# Shaping a minibinder for an Actinomycetes cupin

The target, a cupin from Actinomycetes: MYSDAAGESHFEDIRMPGGHRRSDVSTSVAWWSERMPVRHVIWRRVEEEAPPTTPHNAPRRQLIVPLSGGVELEVSTGERRTVLPGQIILVEDTTGKGHVTRALDDSTRVTLMLELGDEELFGDQ

The starting minibinder, 79 residues long: SMRKLTKKEIYEIAAEVSEEAQVRMNEAHESGELEGYSGDEKVDVLMGLAADVLLERHGEYSPENKEAIDNVIFDNYQQ

Backbone model:
């Protein structure tokens, strides 16, 4: 999720940065991302769900990893997407019109928020 | 106000204040004032703008009511 030059926020399907199968660190056949530097990890548990947020920016460039419960995100164009456990979203709309977040239900919602370092990990290519 | 606000009142005030704080935050971004700020520094700026809006539009609240409103504003910005 990012802001364009006009300040509109958008969703974009992106690939994890880097690599492929790595046999040098595992006996399994697996696809491996590159290492992603992380400044901080915040674990957040919602004890009581609030109304939907107002439109706001992401405070920082971060990966959002739901562990339980889910949200619906709405970008400034009105497009909506759900984010559920097993999905990951990169939030980068640090300027512009921002986005709205709403809980999908009143179930306990637990989320990891990983602030990324300054490195360009998700290029256009 | 010295009386304890209801949850509904807290959410309504926080939403109003957050909307204006976001407008002011966008102005700060556009002017270049926030260039080089960390995420934590930007959160501090937003919370300061929200405090200004709250005082301007609603005046002073008891410490308990202000804390409750501030917590909702902070949580709104984190999502």
């Amino acid at each position: 999720m990012y802001s364009d030059a006009a300040g509109e926020s958008h969703f974009e399907d992106i690939r994890m940065p880097g690599g492929h199968r790595r046999s040098d660190v595992s006996t399994s056949v697996a696809w491996w991302s590159e290492r992603m530097p992380v400044r901080h990890v915040i674990w957040r548990r919602v004890e009581e769900e609030a109304p939907p947020t107002t439109p706001h920016n992401a405070p920082r460039r971060q990966l959002i990893v739901p562990l339980s419960g889910g949200v619906e995100l709405e970008v400034s164009t009105g497009e909506r997407r759900t984010v559920l456990p097993g999905q990951i979203i990169l939030v980068e709309d640090t300027t512009g019109k921002g986005h709205v977040t709403r809980a999908l239900d009143d179930s306990t919602r637990v989320t990891l928020m990983l602030e990324l370092g300054d490195e360009e990990l998700f290029g256009d290519q | 106000s010295m009386r304890k606000l209801t949850k509904k009142e807290i959410y309504e005030i926080a939403a109003e204040v957050s909307e204006e704080a976001q407008v002011r935050m966008n102005e700060a971004h556009e002017s270049g004032e926030l260039e080089g700020y960390s995420g934590d520094e930007k959160v501090d700026v937003l919370m300061g703008l929200a405090a200004d809006v709250l005082l301007e539009r609603h005046g002073e609240y008891s410490p308990e009511n202000k804390e409750a409103i501030d917590n909702v504003i902070f949580d709104n910005y984190q999502q």

The site consists mostly of target loops, including much of the stretch from Glu48 to Arg60, the segment from Thr94 to Gly96, and Arg109. The target's strands add Arg44, His99, Thr101 and Met113. All structures and binding outcomes here are computed, and none has been tested by experiment.

## Design 1

What does Y11L+E19Q, on helix 1, do to the starting binder?

Prediction: A large loss of affinity.

Binder Tyr11 originally rests against target Ala50 and Pro51, and binder Glu19 against target Thr54. The variant finds no reliable binding position. Leucine may cover proline less well than a flat ring does, but either swap could be responsible.

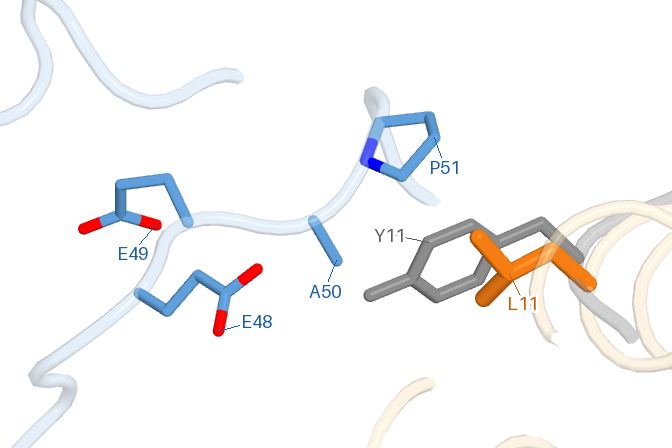
Y11L beside target Glu48, Ala50 and Pro51, with the old side chain gray, the new one orange and target residues blue. Here and below, any dashes link polar atoms that lie close in one sampled model; the text goes by what most predictions agree on, which may be fewer bonds.

## Design 2

How does the starting binder respond to M25L+Q78N, on helices 1 and 3?

Prediction: Affinity is higher, and this becomes the working design.

Binder Leu25 grazes target Asn57, whereas methionine has no lasting contact. Binder Asn78, like the longer glutamine, only brushes target Pro59, Arg60 and Met113. Meanwhile, binder Gln22 gains a hydrogen bond to the backbone of target Asn57, suggesting that the pair seats helix 1 better.

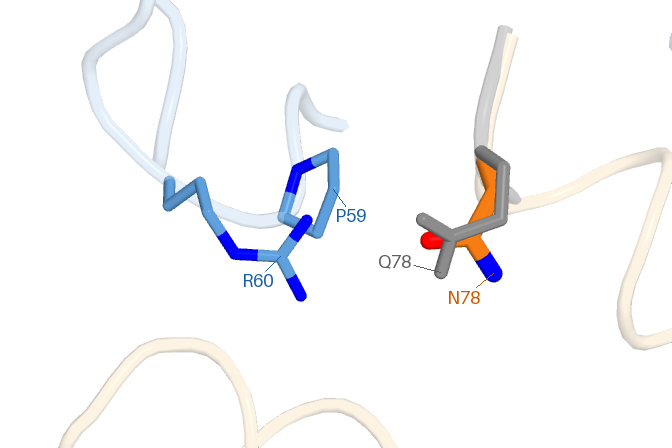
Q78N beside target Pro59 and Arg60.

## Design 3

What about V23E+E35K+R57N, spread over helix 1, a loop and helix 2?

Prediction: Affinity is lower than the working design's.

None of these positions steadily touches the target before or after, so the contacts leave this result unexplained.

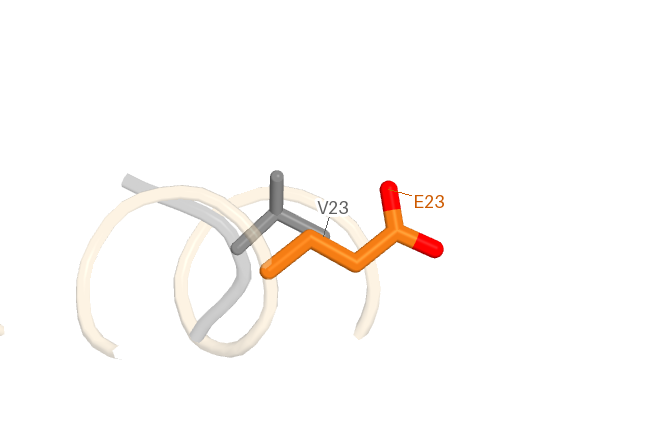
V23E, with no target residue close enough to draw.

## Design 4

What happens with Q22S alone, on helix 1?

Prediction: Affinity is far lower.

Binder Gln22 lies against target His56 and hydrogen-bonds to both the side chain and backbone of target Asn57. Serine is also polar, but seems too short, merely skimming target Pro55 and His56. A new bond from binder Asn26 to the backbone of target Gly96 does not compensate.

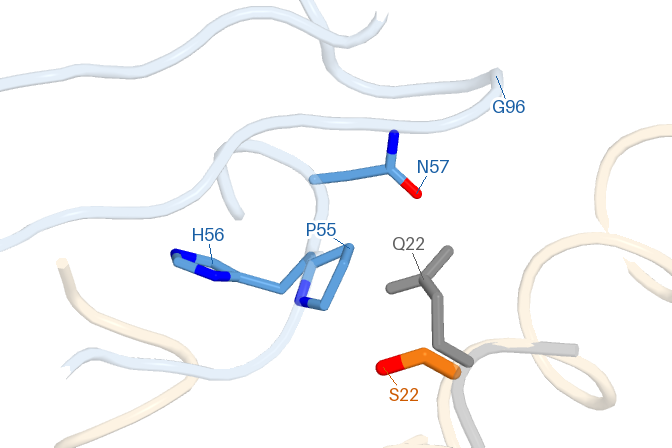
Q22S near target Pro55, His56, Asn57 and Gly96.

## Design 5

How does Q22I+H29L, on the same helix, fare?

Prediction: The pair brings a loss.

Binder Ile22 packs against target Thr54 and His56 but cannot make glutamine's hydrogen bonds. Binder His29 bonds to the backbone of target Thr94 and leans on Thr95, while leucine only grazes target Asn57 and Thr94. Binder Asn76 also loses its bonds to target Thr54. These losses probably outweigh new bonds from binder Asn26 and Tyr77 to target Asn57.

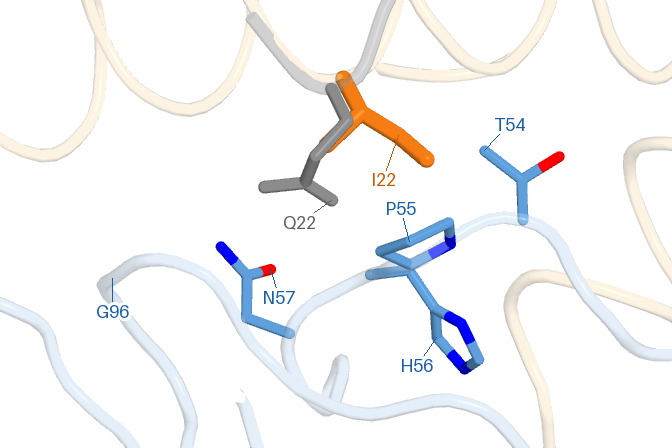
Q22I near target Thr54, His56 and Asn57.

## Design 6

What follows from G39V+D40W+Y77M, on helices 2 and 3?

Prediction: A large loss follows.

In the working design, Gly39 brushes target Pro59 and Arg60, Asp40 forms a salt bridge with that arginine, and Tyr77 covers target His56, Asn57 and Pro59. The variant cannot be placed with confidence. Added bulk, lost charge and the missing tyrosine ring could each contribute.

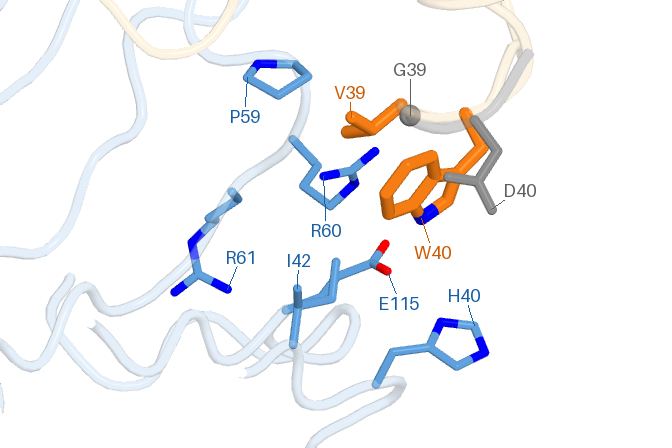
D40W and G39V laid onto the earlier design's pose, near target Ile42, Pro59 and Arg60.

## Design 7

Where does E35K+L46M+E67Q, in a loop and helices 2 and 3, take us?

Prediction: To higher affinity, so all three swaps join the working design.

Neither the old nor the new side chains hold a target contact, though binder Val43 now packs against target Pro59. An indirect adjustment is plausible, but no single swap can take the credit.

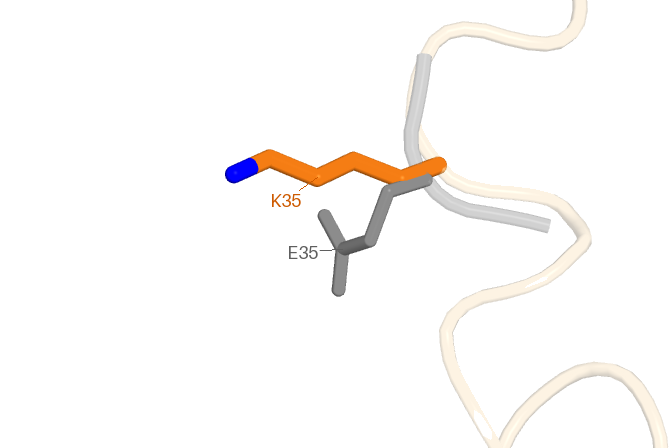
E35K, with no target residue within drawing range.

## Design 8

What would you expect from N76Y+Q79I, at the binder's C-terminal end?

Prediction: Much lower affinity.

Binder Asn76 sits against target Thr53, hydrogen-bonds to target Thr54, and uses its backbone to bond to target His56. Binder Gln79 nestles against target Arg44, Thr53 and Thr101, bonding to target Arg109 and, through its backbone, to target His99 and Thr101. With both amides replaced, no dependable pose emerges, perhaps because this polar network unravels.

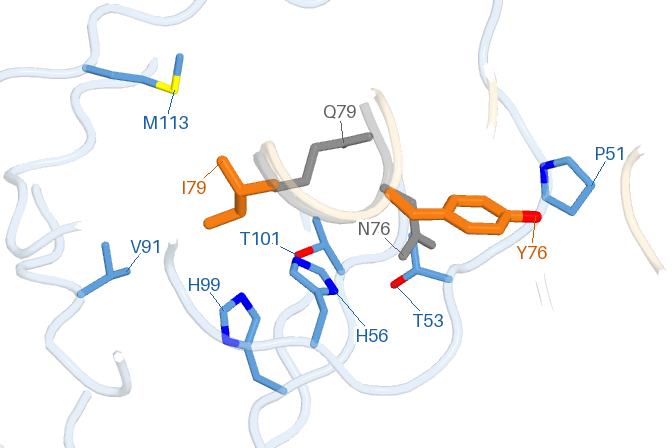
Q79I and N76Y among target Thr53, His56, His99 and Thr101.

## Design 9

How does helix 1 take Y11V+N26E?

Prediction: The loss is large.

Binder Val11 keeps tyrosine's contact with target Pro51 but misses Ala50. Binder Asn26 hydrogen-bonds to target Asn57 in the working design, whereas glutamate, which lacks a side-chain donor, rests on target Gly96. Binder Gln22 also loses its bond to the backbone of target Asn57. Both reduced packing and lost bonds may matter.

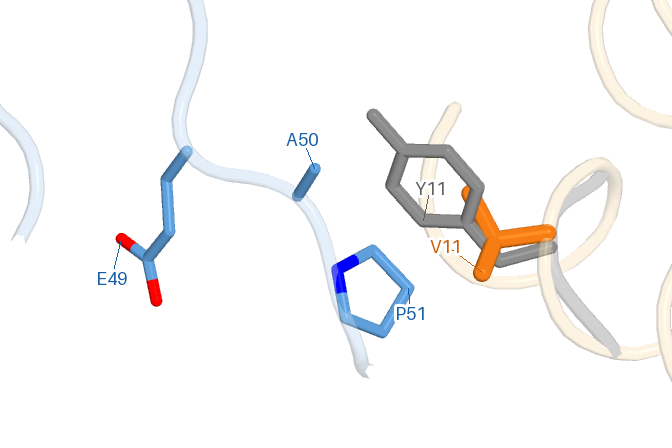
Y11V beside target Glu49, Ala50 and Pro51.

## Design 10

Which way does K7N+N78R, on helices 1 and 3, move affinity?

Prediction: Far lower.

Binder Lys7 forms a salt bridge with target Glu48, which neutral asparagine cannot do. Binder Asn78 lightly touches target Arg60, so an arginine there might be repelled. The variant has no trustworthy pose, leaving both explanations open.

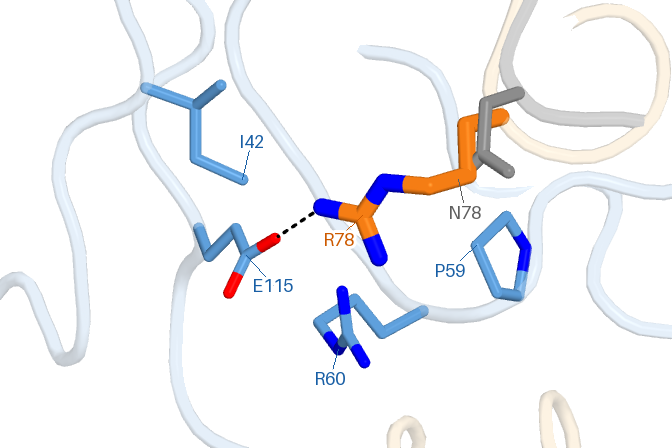
N78R near target Ile42, Pro59, Arg60 and Glu115.

## Design 11

What comes of Y61L, in a binder loop?

Prediction: A gain, and the working design takes up Leu61.

Neither tyrosine nor the smaller leucine has a steady partner on the target, and the salt bridge from binder Asp75 to target Arg44 disappears. The contacts do not explain the gain, but that bridge appears dispensable.

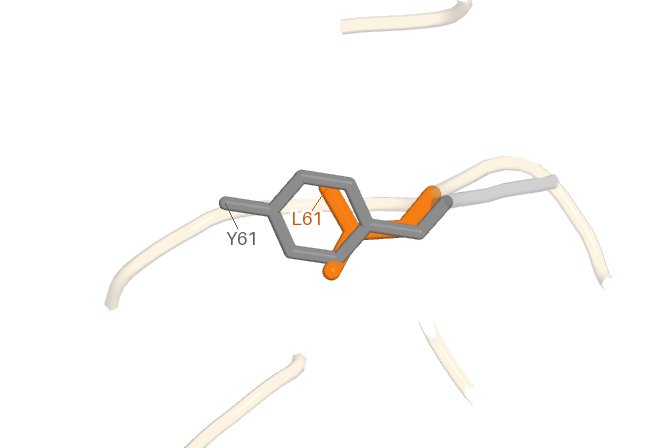
Y61L, with no target residue near enough to show.

## Design 12

What does R57N, on helix 2, do by itself?

Prediction: It lowers affinity.

Neither residue steadily contacts the target, and binder Asp75 even regains its bridge to target Arg44. Arginine generally suits helices better than asparagine, so the cost may lie in the binder's fold, which would also fit design 3.

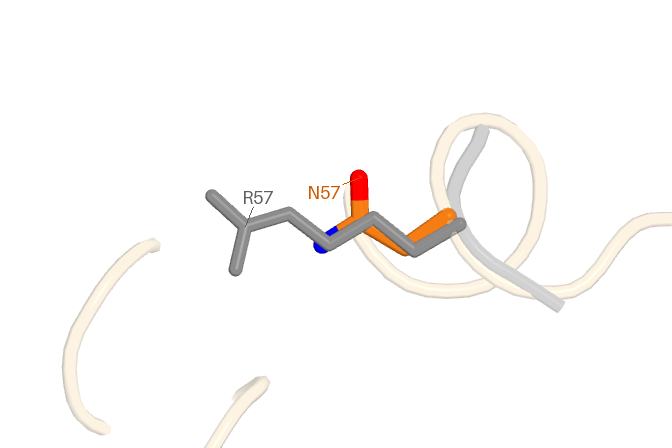
R57N, with no target residue close enough to appear.

## Design 13

How does N76T, on helix 3, compare with the working design?

Prediction: Its affinity is much lower.

Binder Thr76 retains the packing against target Thr53 and the backbone bond to target His56, but loses asparagine's bonds to target Thr54. Binder Glu19 also leaves that threonine, and binder Asn26 releases target Asn57. A branched side chain with a hydroxyl apparently cannot reproduce the amide's reach and geometry.

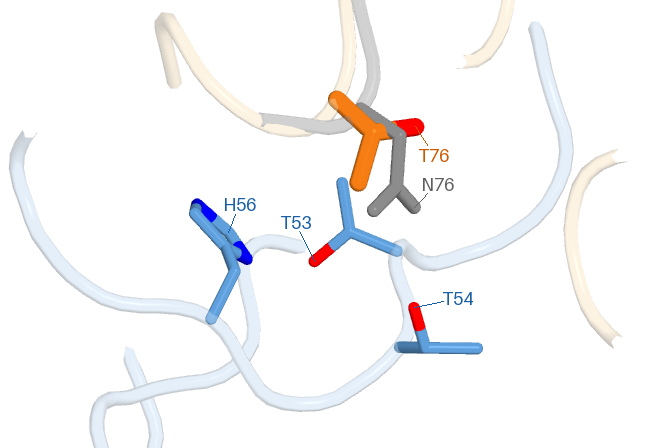
N76T beside target Thr53, Thr54 and His56.

## Design 14

What is the effect of E19N+D40W, on helices 1 and 2?

Prediction: Together they bring a large loss.

Binder Asn19 still meets target Thr54. Binder Trp40 lies against target Ile42 and Arg60 but gives up aspartate's salt bridge. Binder Asn26 and Val43 also lose their partners, while binder Asn78 gains a bond to target Arg60. The missing charge pair is a plausible cause, though neither swap is isolated.

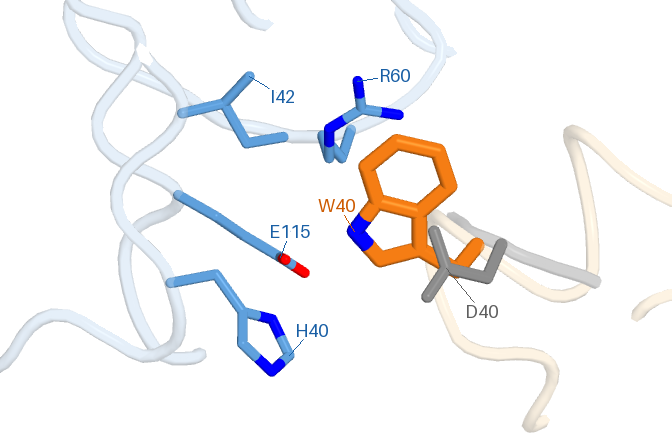
D40W near target His40, Ile42, Arg60 and Glu115.

## Design 15

And Q79I alone, at the binder's tip?

Prediction: Affinity falls far below the working design's.

Binder Gln79 ties into target His99, Thr101 and Arg109, whereas the isoleucine variant has no convincing placement. Its side chain cannot hydrogen-bond to the arginine, and its branching may disturb the backbone bonds. This swap could be enough to explain design 8.

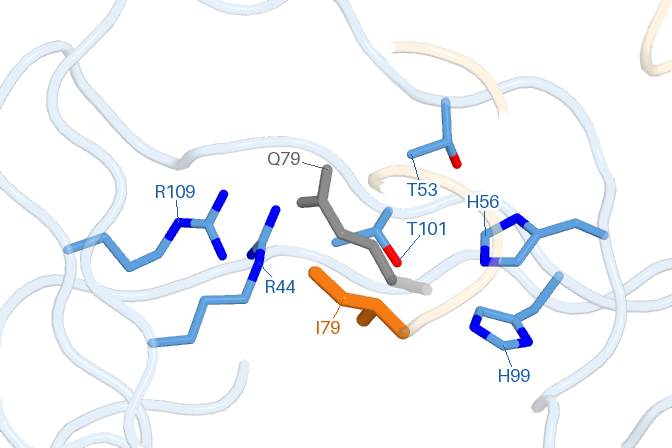
Q79I among target Arg44, Thr53, His99, Thr101 and Arg109.

## Design 16

What do we get from Y11F+N78Y, on helices 1 and 3?

Prediction: A large loss, so the working design stands.

Binder Phe11, lacking tyrosine's hydroxyl, keeps target Pro51 but loses Ala50. Binder Tyr78 packs against target Pro59 and Met113, which asparagine only brushes. However, binder Gln22 and Asn26 each lose a bond to target Asn57, and binder Tyr77 leaves target His56. The pair may shift the binder away from more useful contacts.

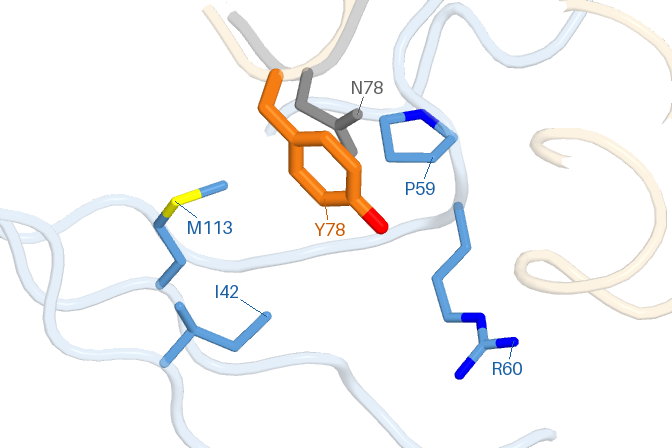
N78Y near target Ile42, Pro59, Arg60 and Met113.

## What this target wants

The best overall is design 11, which carries M25L+E35K+L46M+Y61L+E67Q+Q78N and has far higher predicted affinity than the start.

Its sequence: SMRKLTKKEIYEIAAEVSEEAQVRLNEAHESGELKGYSGDEKVDVMMGLAADVLLERHGELSPENKQAIDNVIFDNYNQ

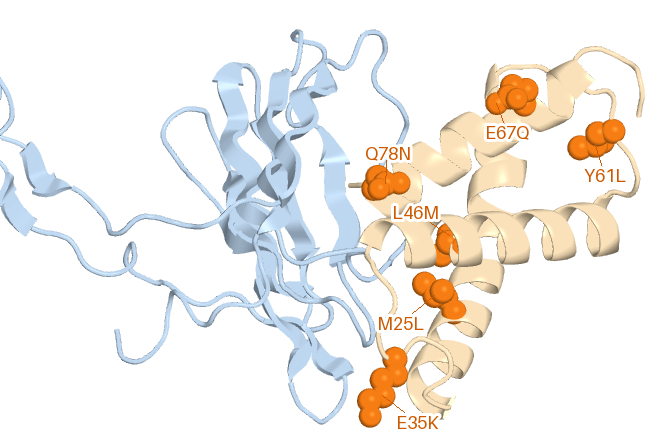
The final complex, with the target pale blue, the binder pale orange and side chains that differ from the start as orange spheres.

The predictions favor amides at the heart of the interface: binder Gln22 for target Asn57, binder Asn76 for target Thr54, and binder Gln79 for the pocket around target Thr101 and Arg109. A single swap at each gives a large predicted loss.

Less certainly, since the evidence comes from combined swaps, they favor binder Lys7 and Asp40 opposite target Glu48 and Arg60, and binder Tyr11 and Tyr77 against target Pro51 and Pro59. The same holds for polar binder Asn26 and His29, beside target Asn57 and Thr94.

They argue against shortening the key amides or making them hydrophobic, adding bulk near target Arg60, and putting asparagine at binder position 57. The predicted gains all come from swaps at the rim of the interface or away from it, with the central hydrogen bonds left intact.